The target is a bacterial CopC domain-containing protein, or possibly one domain of it. Its site spans several strands and adjoining loops rich in charged residues and histidines.

Target sequence: MKRVILSLLLIVAASSATLEGHAFLERAEPAVGSAVQQSPRQVGIWFSEEIEPALSTIQIFDASGKEVDKHDVHLDRSNHALLRISLQPLQVGTYKVVWRVGSIDTHVTKGSFTFRVVR

The binder is an antibody Fv with this starting sequence: VH: QVQLVQSGAEVKKPGSSVKVSCKASGYTFTNYAISWVRQAPGQGLEYLGIIDILENNKNYNEKFKGRVTITADKSTSTAYMELSSLRSEDTAVYYCARERFDFGTDGDEFDVWGQGTMVTVSS VL: DVVMTQSPLSLPVTLGQPASISCRSSQSVVNSYGENFLYWFQQRPGQSPRRLIYEASNRASGVPDRFSGSGSGTDFTLKISRVEAEDVGVYYCMQWYYTPATFGQGTKLEIK

Here is the predicted structure of the unmutated complex.
Amino acid sequence: MKRVILSLLLIVAASSATLEGHAFLERAEPAVGSAVQQSPRQVGIWFSEEIEPALSTIQIFDASGKEVDKHDVHLDRSNHALLRISLQPLQVGTYKVVWRVGSIDTHVTKGSFTFRVVR
Amino acid sequence: QVQLVQSGAEVKKPGSSVKVSCKASGYTFTNYAISWVRQAPGQGLEYLGIIDILENNKNYNEKFKGRVTITADKSTSTAYMELSSLRSEDTAVYYCARERFDFGTDGDEFDVWGQGTMVTVSS
Amino acid sequence: DVVMTQSPLSLPVTLGQPASISCRSSQSVVNSYGENFLYWFQQRPGQSPRRLIYEASNRASGVPDRFSGSGSGTDFTLKISRVEAEDVGVYYCMQWYYTPATFGQGTKLEIK
């Protein structure tokens, strides 16, 4: 994983055709596609560059399509490439994280992933 | 009981440094960030910076660029703030306060404060 | 930096009467969902600040219900429905949607 990210950064340094000014997901907690045994209290997403919070959203949906986040999306106060949002207590099930972020250069990217809460 | 207990008052000369400690107890130290805020005599509050204990990430108020250093020691549950190149206008009470990275509660920005440390800068 | 402006700066109040403190930010501190990252603190004489209100309108644990917060975006208000003697002190608003955290100048509440 780290070597793939480093390779992408080297491509950016050697080419102007890379994703300049676009944030992409580097990691998440809960991790993309993971199963967790405790209800997480928060979703955190680390991006490849600093994020403009006013251009950014994260939504978390349960299997029925009900939004289960607390709408408090904001930057981590020590790391401005880390976007955080709090969660309601979650039941066992599969959850979809839908994110849309603006970089400091105002380029918007979006994506989604899932995680599961298990017994 | 959750507490932040700070080191005692200090008298310093201009051009020197001060290092204030903030010892945490009653909670899991690595689950919170520690921030530093100061208050000059008869004046309002001013934010200095933050350390995320778990990730060891730091962010400083640009106003103090190059003069403030915030560190933590996980083994003693203690955070430190060092201010260098002291001037008379740095005379203030210095507070530590915590921010919760929400593992079970909401909105815990500066929920617990230390008792304050008076730093007097005089020649 | 986001500038926070409080009014009034001095607030003499008769015991048992209501008090109201205004806080205005130089830019919006509301996120894309309408959550406001605006906080109120009380500093009693000789004490450290104590958090009263988080996210504009939520009372912190142990804060009496005579304290309430309201407002959104750039304009916020702290209200004390019935001032008591223990409410004497300085009140600060703070924003932390953007870093650095920034505070208002403070409002000194006194019993007249």

Binder residues are labelled HC (heavy chain) or LC (light chain), and unlabelled residues belong to the target. Numbering is sequential along each chain. All structures and outcomes here are computed predictions that no measurement has verified.

## Mutant 1: HC 109

HC Glu109Trp ranks far below the starting design, which remains the incumbent, or best design so far. The glutamate lies against Arg77 and forms a salt bridge with it. The mutant cannot be placed reliably on the target, perhaps because tryptophan is too bulky here.

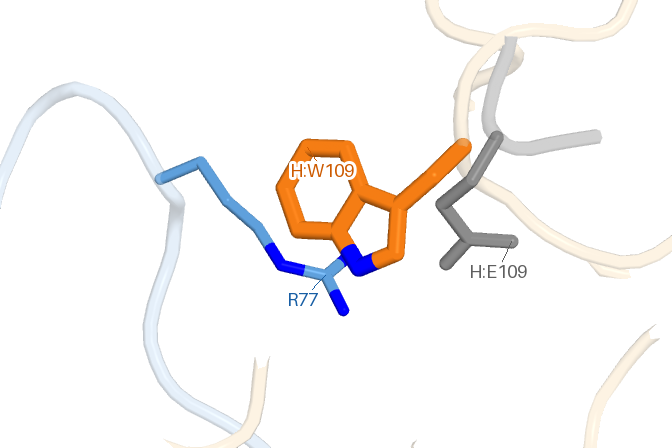
HC Glu109Trp overlaid on the earlier pose near Arg77, with the old side chain gray, the new orange and the target blue. The close-ups each come from a single predicted structure, whose polar contacts are dashed; the text goes by what most predictions agree on, which may be fewer bonds.

## Mutant 2: HC 105 and LC 35

HC Thr105Ser with LC Glu35Ile ranks higher, and both changes are kept. Neither residue at HC 105 makes a lasting contact, while LC 35 rests against His71 and Asp72 before and after. Isoleucine plausibly preserves that packing while removing a negative charge beside Asp72, although neither change is tested alone.

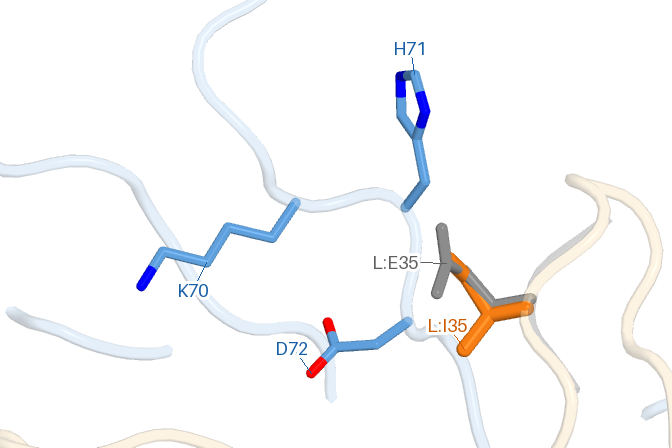
LC Glu35Ile beside Lys70, His71 and Asp72.

## Mutant 3: HC 104

HC Gly104Asp scores level with the incumbent and is set aside. The glycine only grazes Arg41, and the aspartate finds no stable partner for its charge.

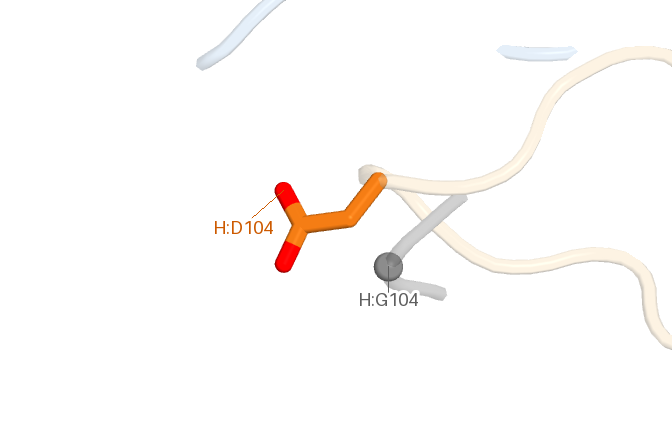
HC Gly104Asp, with the old binder overlaid on the new pose.

## Mutant 4: HC 101

HC Phe101Arg is expected to enhance affinity and joins the incumbent. The backbone hydrogen bond to Arg84 survives, but ring packing gives way to two neighbouring positive charges, which hardly explains a gain. The benefit may be indirect, since HC Phe103 now meets His74.

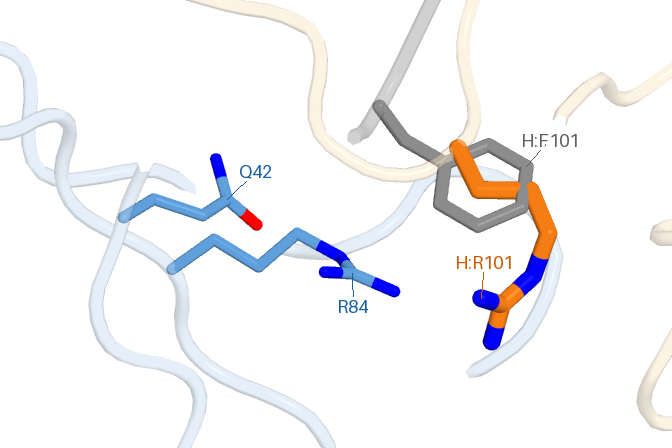
HC Phe101Arg with Gln42 and Arg84.

## Mutant 5: HC 102 and 103

Combining HC Asp102Trp and HC Phe103His leaves the ranking about the same, so neither is kept. Tryptophan still lies against Arg41 and Gln42 but forfeits the salt bridge to the former and the backbone hydrogen bond to the latter. Histidine trades the phenylalanine's contacts with Gln42, His74 and Arg77 for hydrogen bonds to Asp72 and Ser86. Gains and losses may cancel.

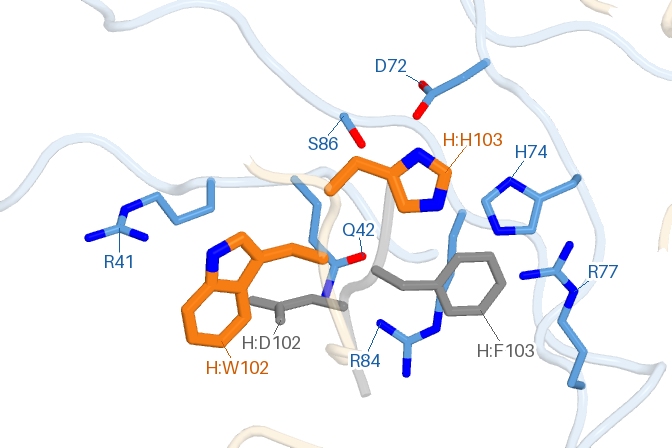
HC Asp102Trp and HC Phe103His among Arg41, Gln42, Asp72, His74 and Ser86.

## Mutant 6: HC 59 and LC 39

HC Asn59Tyr with LC Tyr39Gly scores below the incumbent. The new tyrosine settles against His80, which the asparagine only brushes, but glycine removes a hydrogen bond to Arg77. That loss may outweigh the gains, which include a salt bridge between HC Asp52 and Arg84.

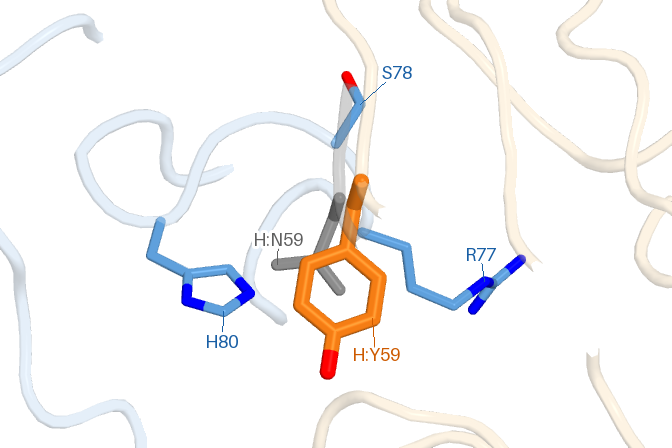
HC Asn59Tyr near Arg77, Ser78 and His80.

## Mutant 7: HC 52 and LC 97

HC Asp52Leu with LC Tyr97Asn ranks far lower. In the incumbent, the aspartate sits near the similarly charged Asp76 and the tyrosine leans on Pro53. Relieving repulsion looks attractive, but the mutant has no dependable modelled position, so contacts cannot show which change is responsible.

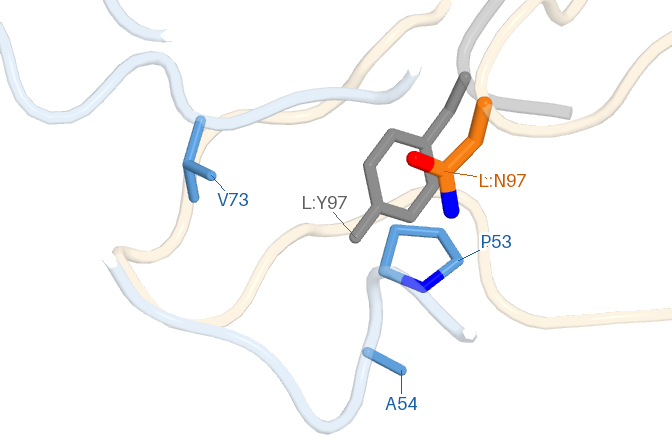
LC Tyr97Asn near Pro53, Ala54 and Val73.

## Mutant 8: HC 57 and LC 37

Together, HC Asn57Pro and LC Phe37Tyr are expected to reduce affinity and are dropped. Proline keeps the contact with Ser78. Tyrosine stays against His74 and exchanges packing on Asp72 for hydrogen bonds to the backbones of Asp72 and Val73. These contacts leave the decline unexplained, though proline may strain its loop.

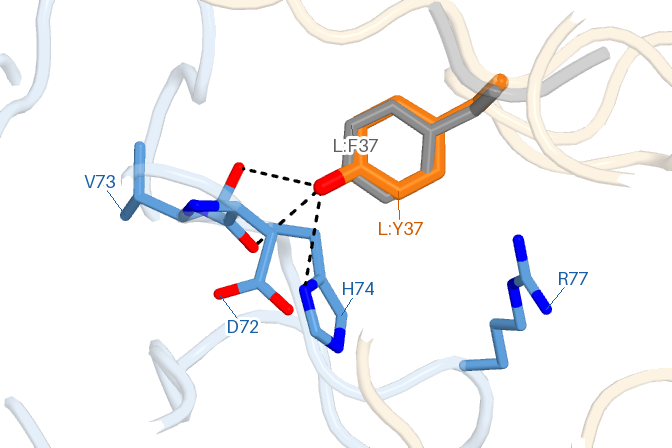
LC Phe37Tyr with Asp72, Val73, His74 and Arg77.

## Mutant 9: HC 52 and 103

HC Asp52Tyr with HC Phe103Ser scores far below the incumbent, and no reliable complex emerges. Serine lacks the ring that lies against His74 and Arg77. However, this pair also removes HC Asp52, as mutant 7 does, so either change could be the cause.

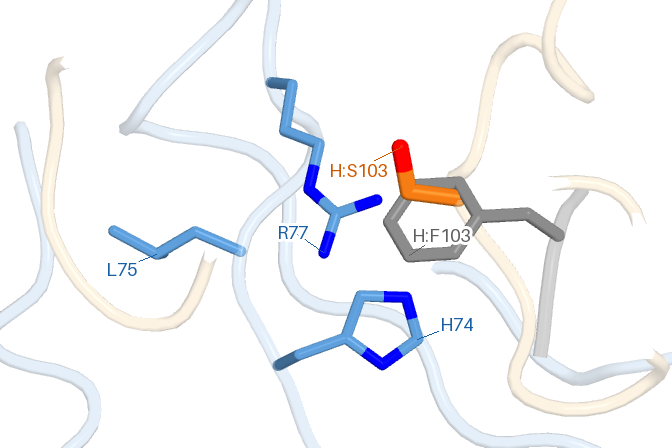
HC Phe103Ser overlaid on the earlier pose near His74, Leu75 and Arg77.

## Mutant 10: HC 104

HC Gly104Ala ranks about level, and the incumbent stands. Glancing contacts with Asp72, His74 and Ser86 give way to one with Arg41, and HC Phe103 leaves His74. That ring contact therefore seems dispensable, which weakens it as an explanation for mutant 4.

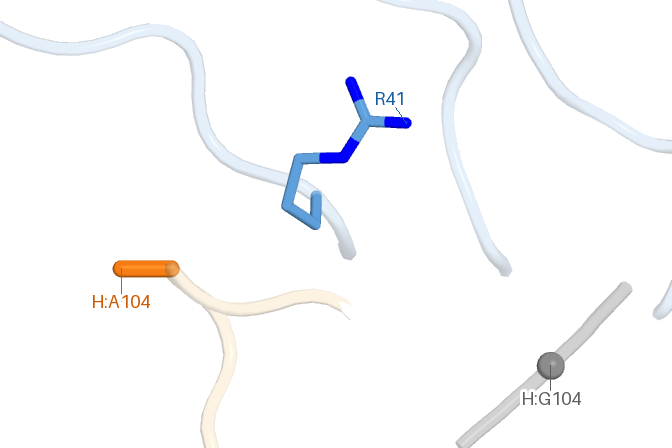
HC Gly104Ala near Arg41, with the old binder overlaid on the new pose.

## Mutant 11: HC 59 and LC 31

The pair HC Asn59Asp and LC Asn31Thr ranks lower. The aspartate rests on Ser78. Threonine touches Asp72 and retains the hydrogen bond to the His71 backbone but loses the one to Val73, while LC Tyr33 releases Ile58 and Val73. A loosened light-chain loop is a plausible cause.

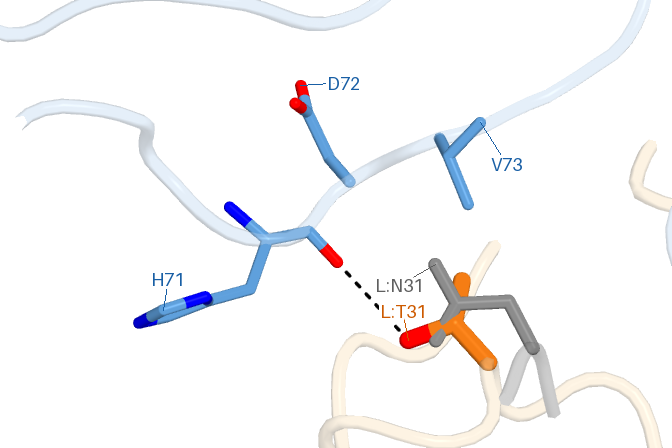
LC Asn31Thr beside His71, Asp72 and Val73.

## Mutant 12: HC 58 and LC 97

HC Lys58Ser with LC Tyr97Leu is expected to reduce affinity and is not retained. HC 58 only skims Ser78 in either form, while leucine gives up the tyrosine's contact with Pro53. A new hydrogen bond from HC Asn57 to the Ser78 backbone apparently does not compensate for the pair.

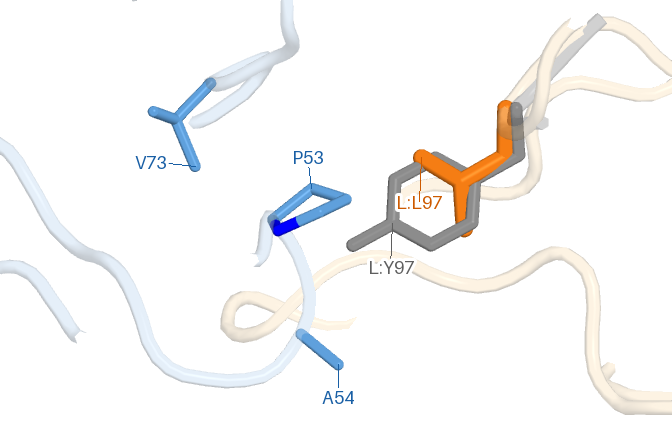
LC Tyr97Leu near Pro53, Ala54 and Val73.

## Mutant 13: HC 107 and 109

HC Gly107Pro with HC Glu109Val scores far above the incumbent and replaces it. Proline fits against Gln42 and Ser86, where glycine has no lasting contact. Valine surrenders the Arg77 salt bridge, suggesting that bulk, more than lost charge, is the trouble in mutant 1.

Meanwhile, HC Phe103 moves from His74 to Glu29 and forms backbone-to-backbone hydrogen bonds with Arg41 and Gln42. Proline may stiffen the loop in this arrangement, but the credit belongs to the pair. A similar shift occurs in mutant 11, so it does not guarantee a gain.

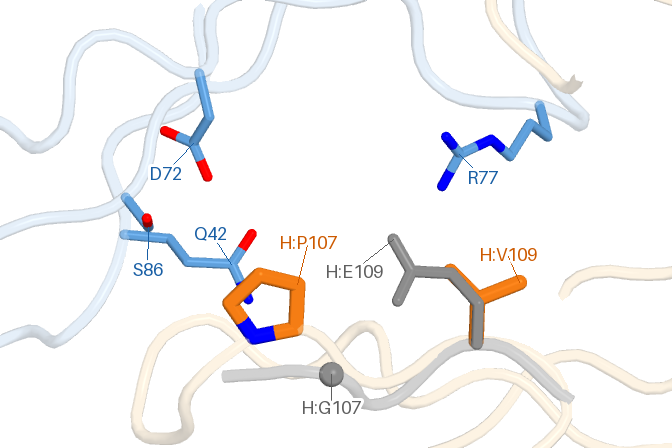
HC Gly107Pro and HC Glu109Val near Gln42, Asp72, Arg77 and Ser86, with the old binder overlaid on the new pose.

## Mutant 14: HC 105

HC Ser105Asn makes little difference to the ranking, and serine stays. Both residues hydrogen-bond to Gln42 through their backbone, which probably leaves the side chain free to vary.

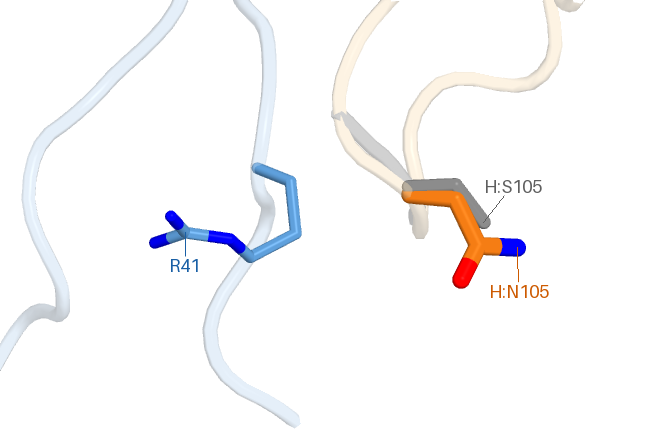
HC Ser105Asn near Arg41.

## Mutant 15: HC 103 and LC 39

HC Phe103Glu with LC Tyr39Trp is expected to reduce affinity greatly. Glutamate gains a salt bridge with Arg41 but abandons the backbone pairing and the ring's broad seat on Glu29, Gln42, Val43, Gly44, Trp46 and Arg84. Tryptophan loses the hydrogen bond to Arg77, and HC Arg101, HC Asp106 and HC Pro107 also lose contacts. The new charge pair seems a poor substitute for this network.

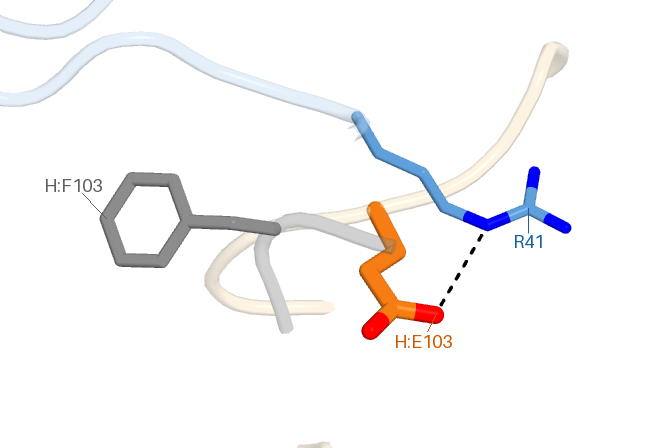
HC Phe103Glu near Arg41, with the old binder overlaid on the new pose.

## Mutant 16: LC 97

LC Tyr97Leu alone scores about the same as the incumbent and is not adopted. Leucine merely brushes His74, the packing and hydrogen bond at Pro53 disappear, and LC Tyr39 releases Arg77. These contacts appear expendable here, so the decline in mutant 12 may reflect HC Lys58Ser or the different background.

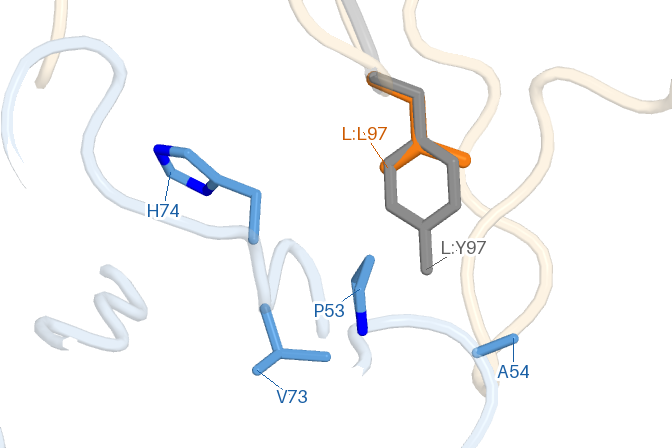
LC Tyr97Leu with Pro53, Ala54, Val73 and His74.

## The resulting design

Mutant 13 is the best overall and ranks far above the start, with a confidently predicted interface. It carries HC Phe101Arg, HC Thr105Ser, HC Gly107Pro, HC Glu109Val and LC Glu35Ile.

Final sequence: VH: QVQLVQSGAEVKKPGSSVKVSCKASGYTFTNYAISWVRQAPGQGLEYLGIIDILENNKNYNEKFKGRVTITADKSTSTAYMELSSLRSEDTAVYYCARERRDFGSDPDVFDVWGQGTMVTVSS VL: DVVMTQSPLSLPVTLGQPASISCRSSQSVVNSYGINFLYWFQQRPGQSPRRLIYEASNRASGVPDRFSGSGSGTDFTLKISRVEAEDVGVYYCMQWYYTPATFGQGTKLEIK

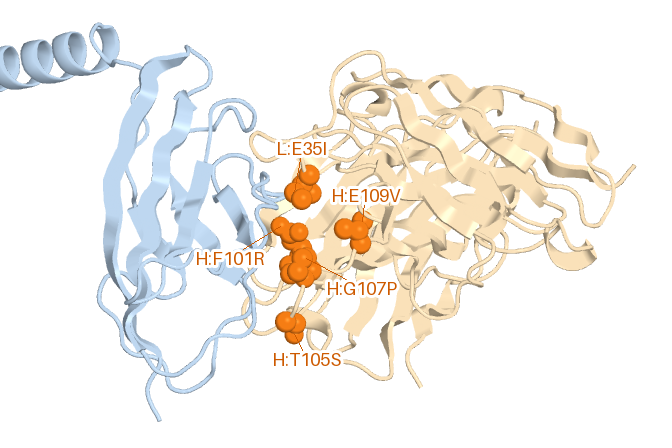
The final complex, with the target pale blue, the binder pale orange and changed side chains as orange spheres.

The predictions favor a third heavy-chain binding loop that lies along the target around Gln42. It offers phenylalanine at HC 103 and proline at HC 107, paired with a compact valine at HC 109. Complementary charges surround it: in the final model, HC Arg101 pairs with Asp76, HC Glu99 with Arg77, and HC Asp106 with Arg41 and Lys70.

Along His71 to His74, they favor asparagine at LC 31 to bond with the target backbone, aromatic rings at LC 33 and LC 37, and probably a nonpolar residue at LC 35. HC 104, HC 105 and, in the final background, LC 97 tolerate the alternatives tried.

The clearest thing to avoid is tryptophan at HC 109. On the less certain evidence of paired changes, the predictions also disfavor replacing HC Asp52 or LC Tyr39, or putting a small or acidic residue at HC 103.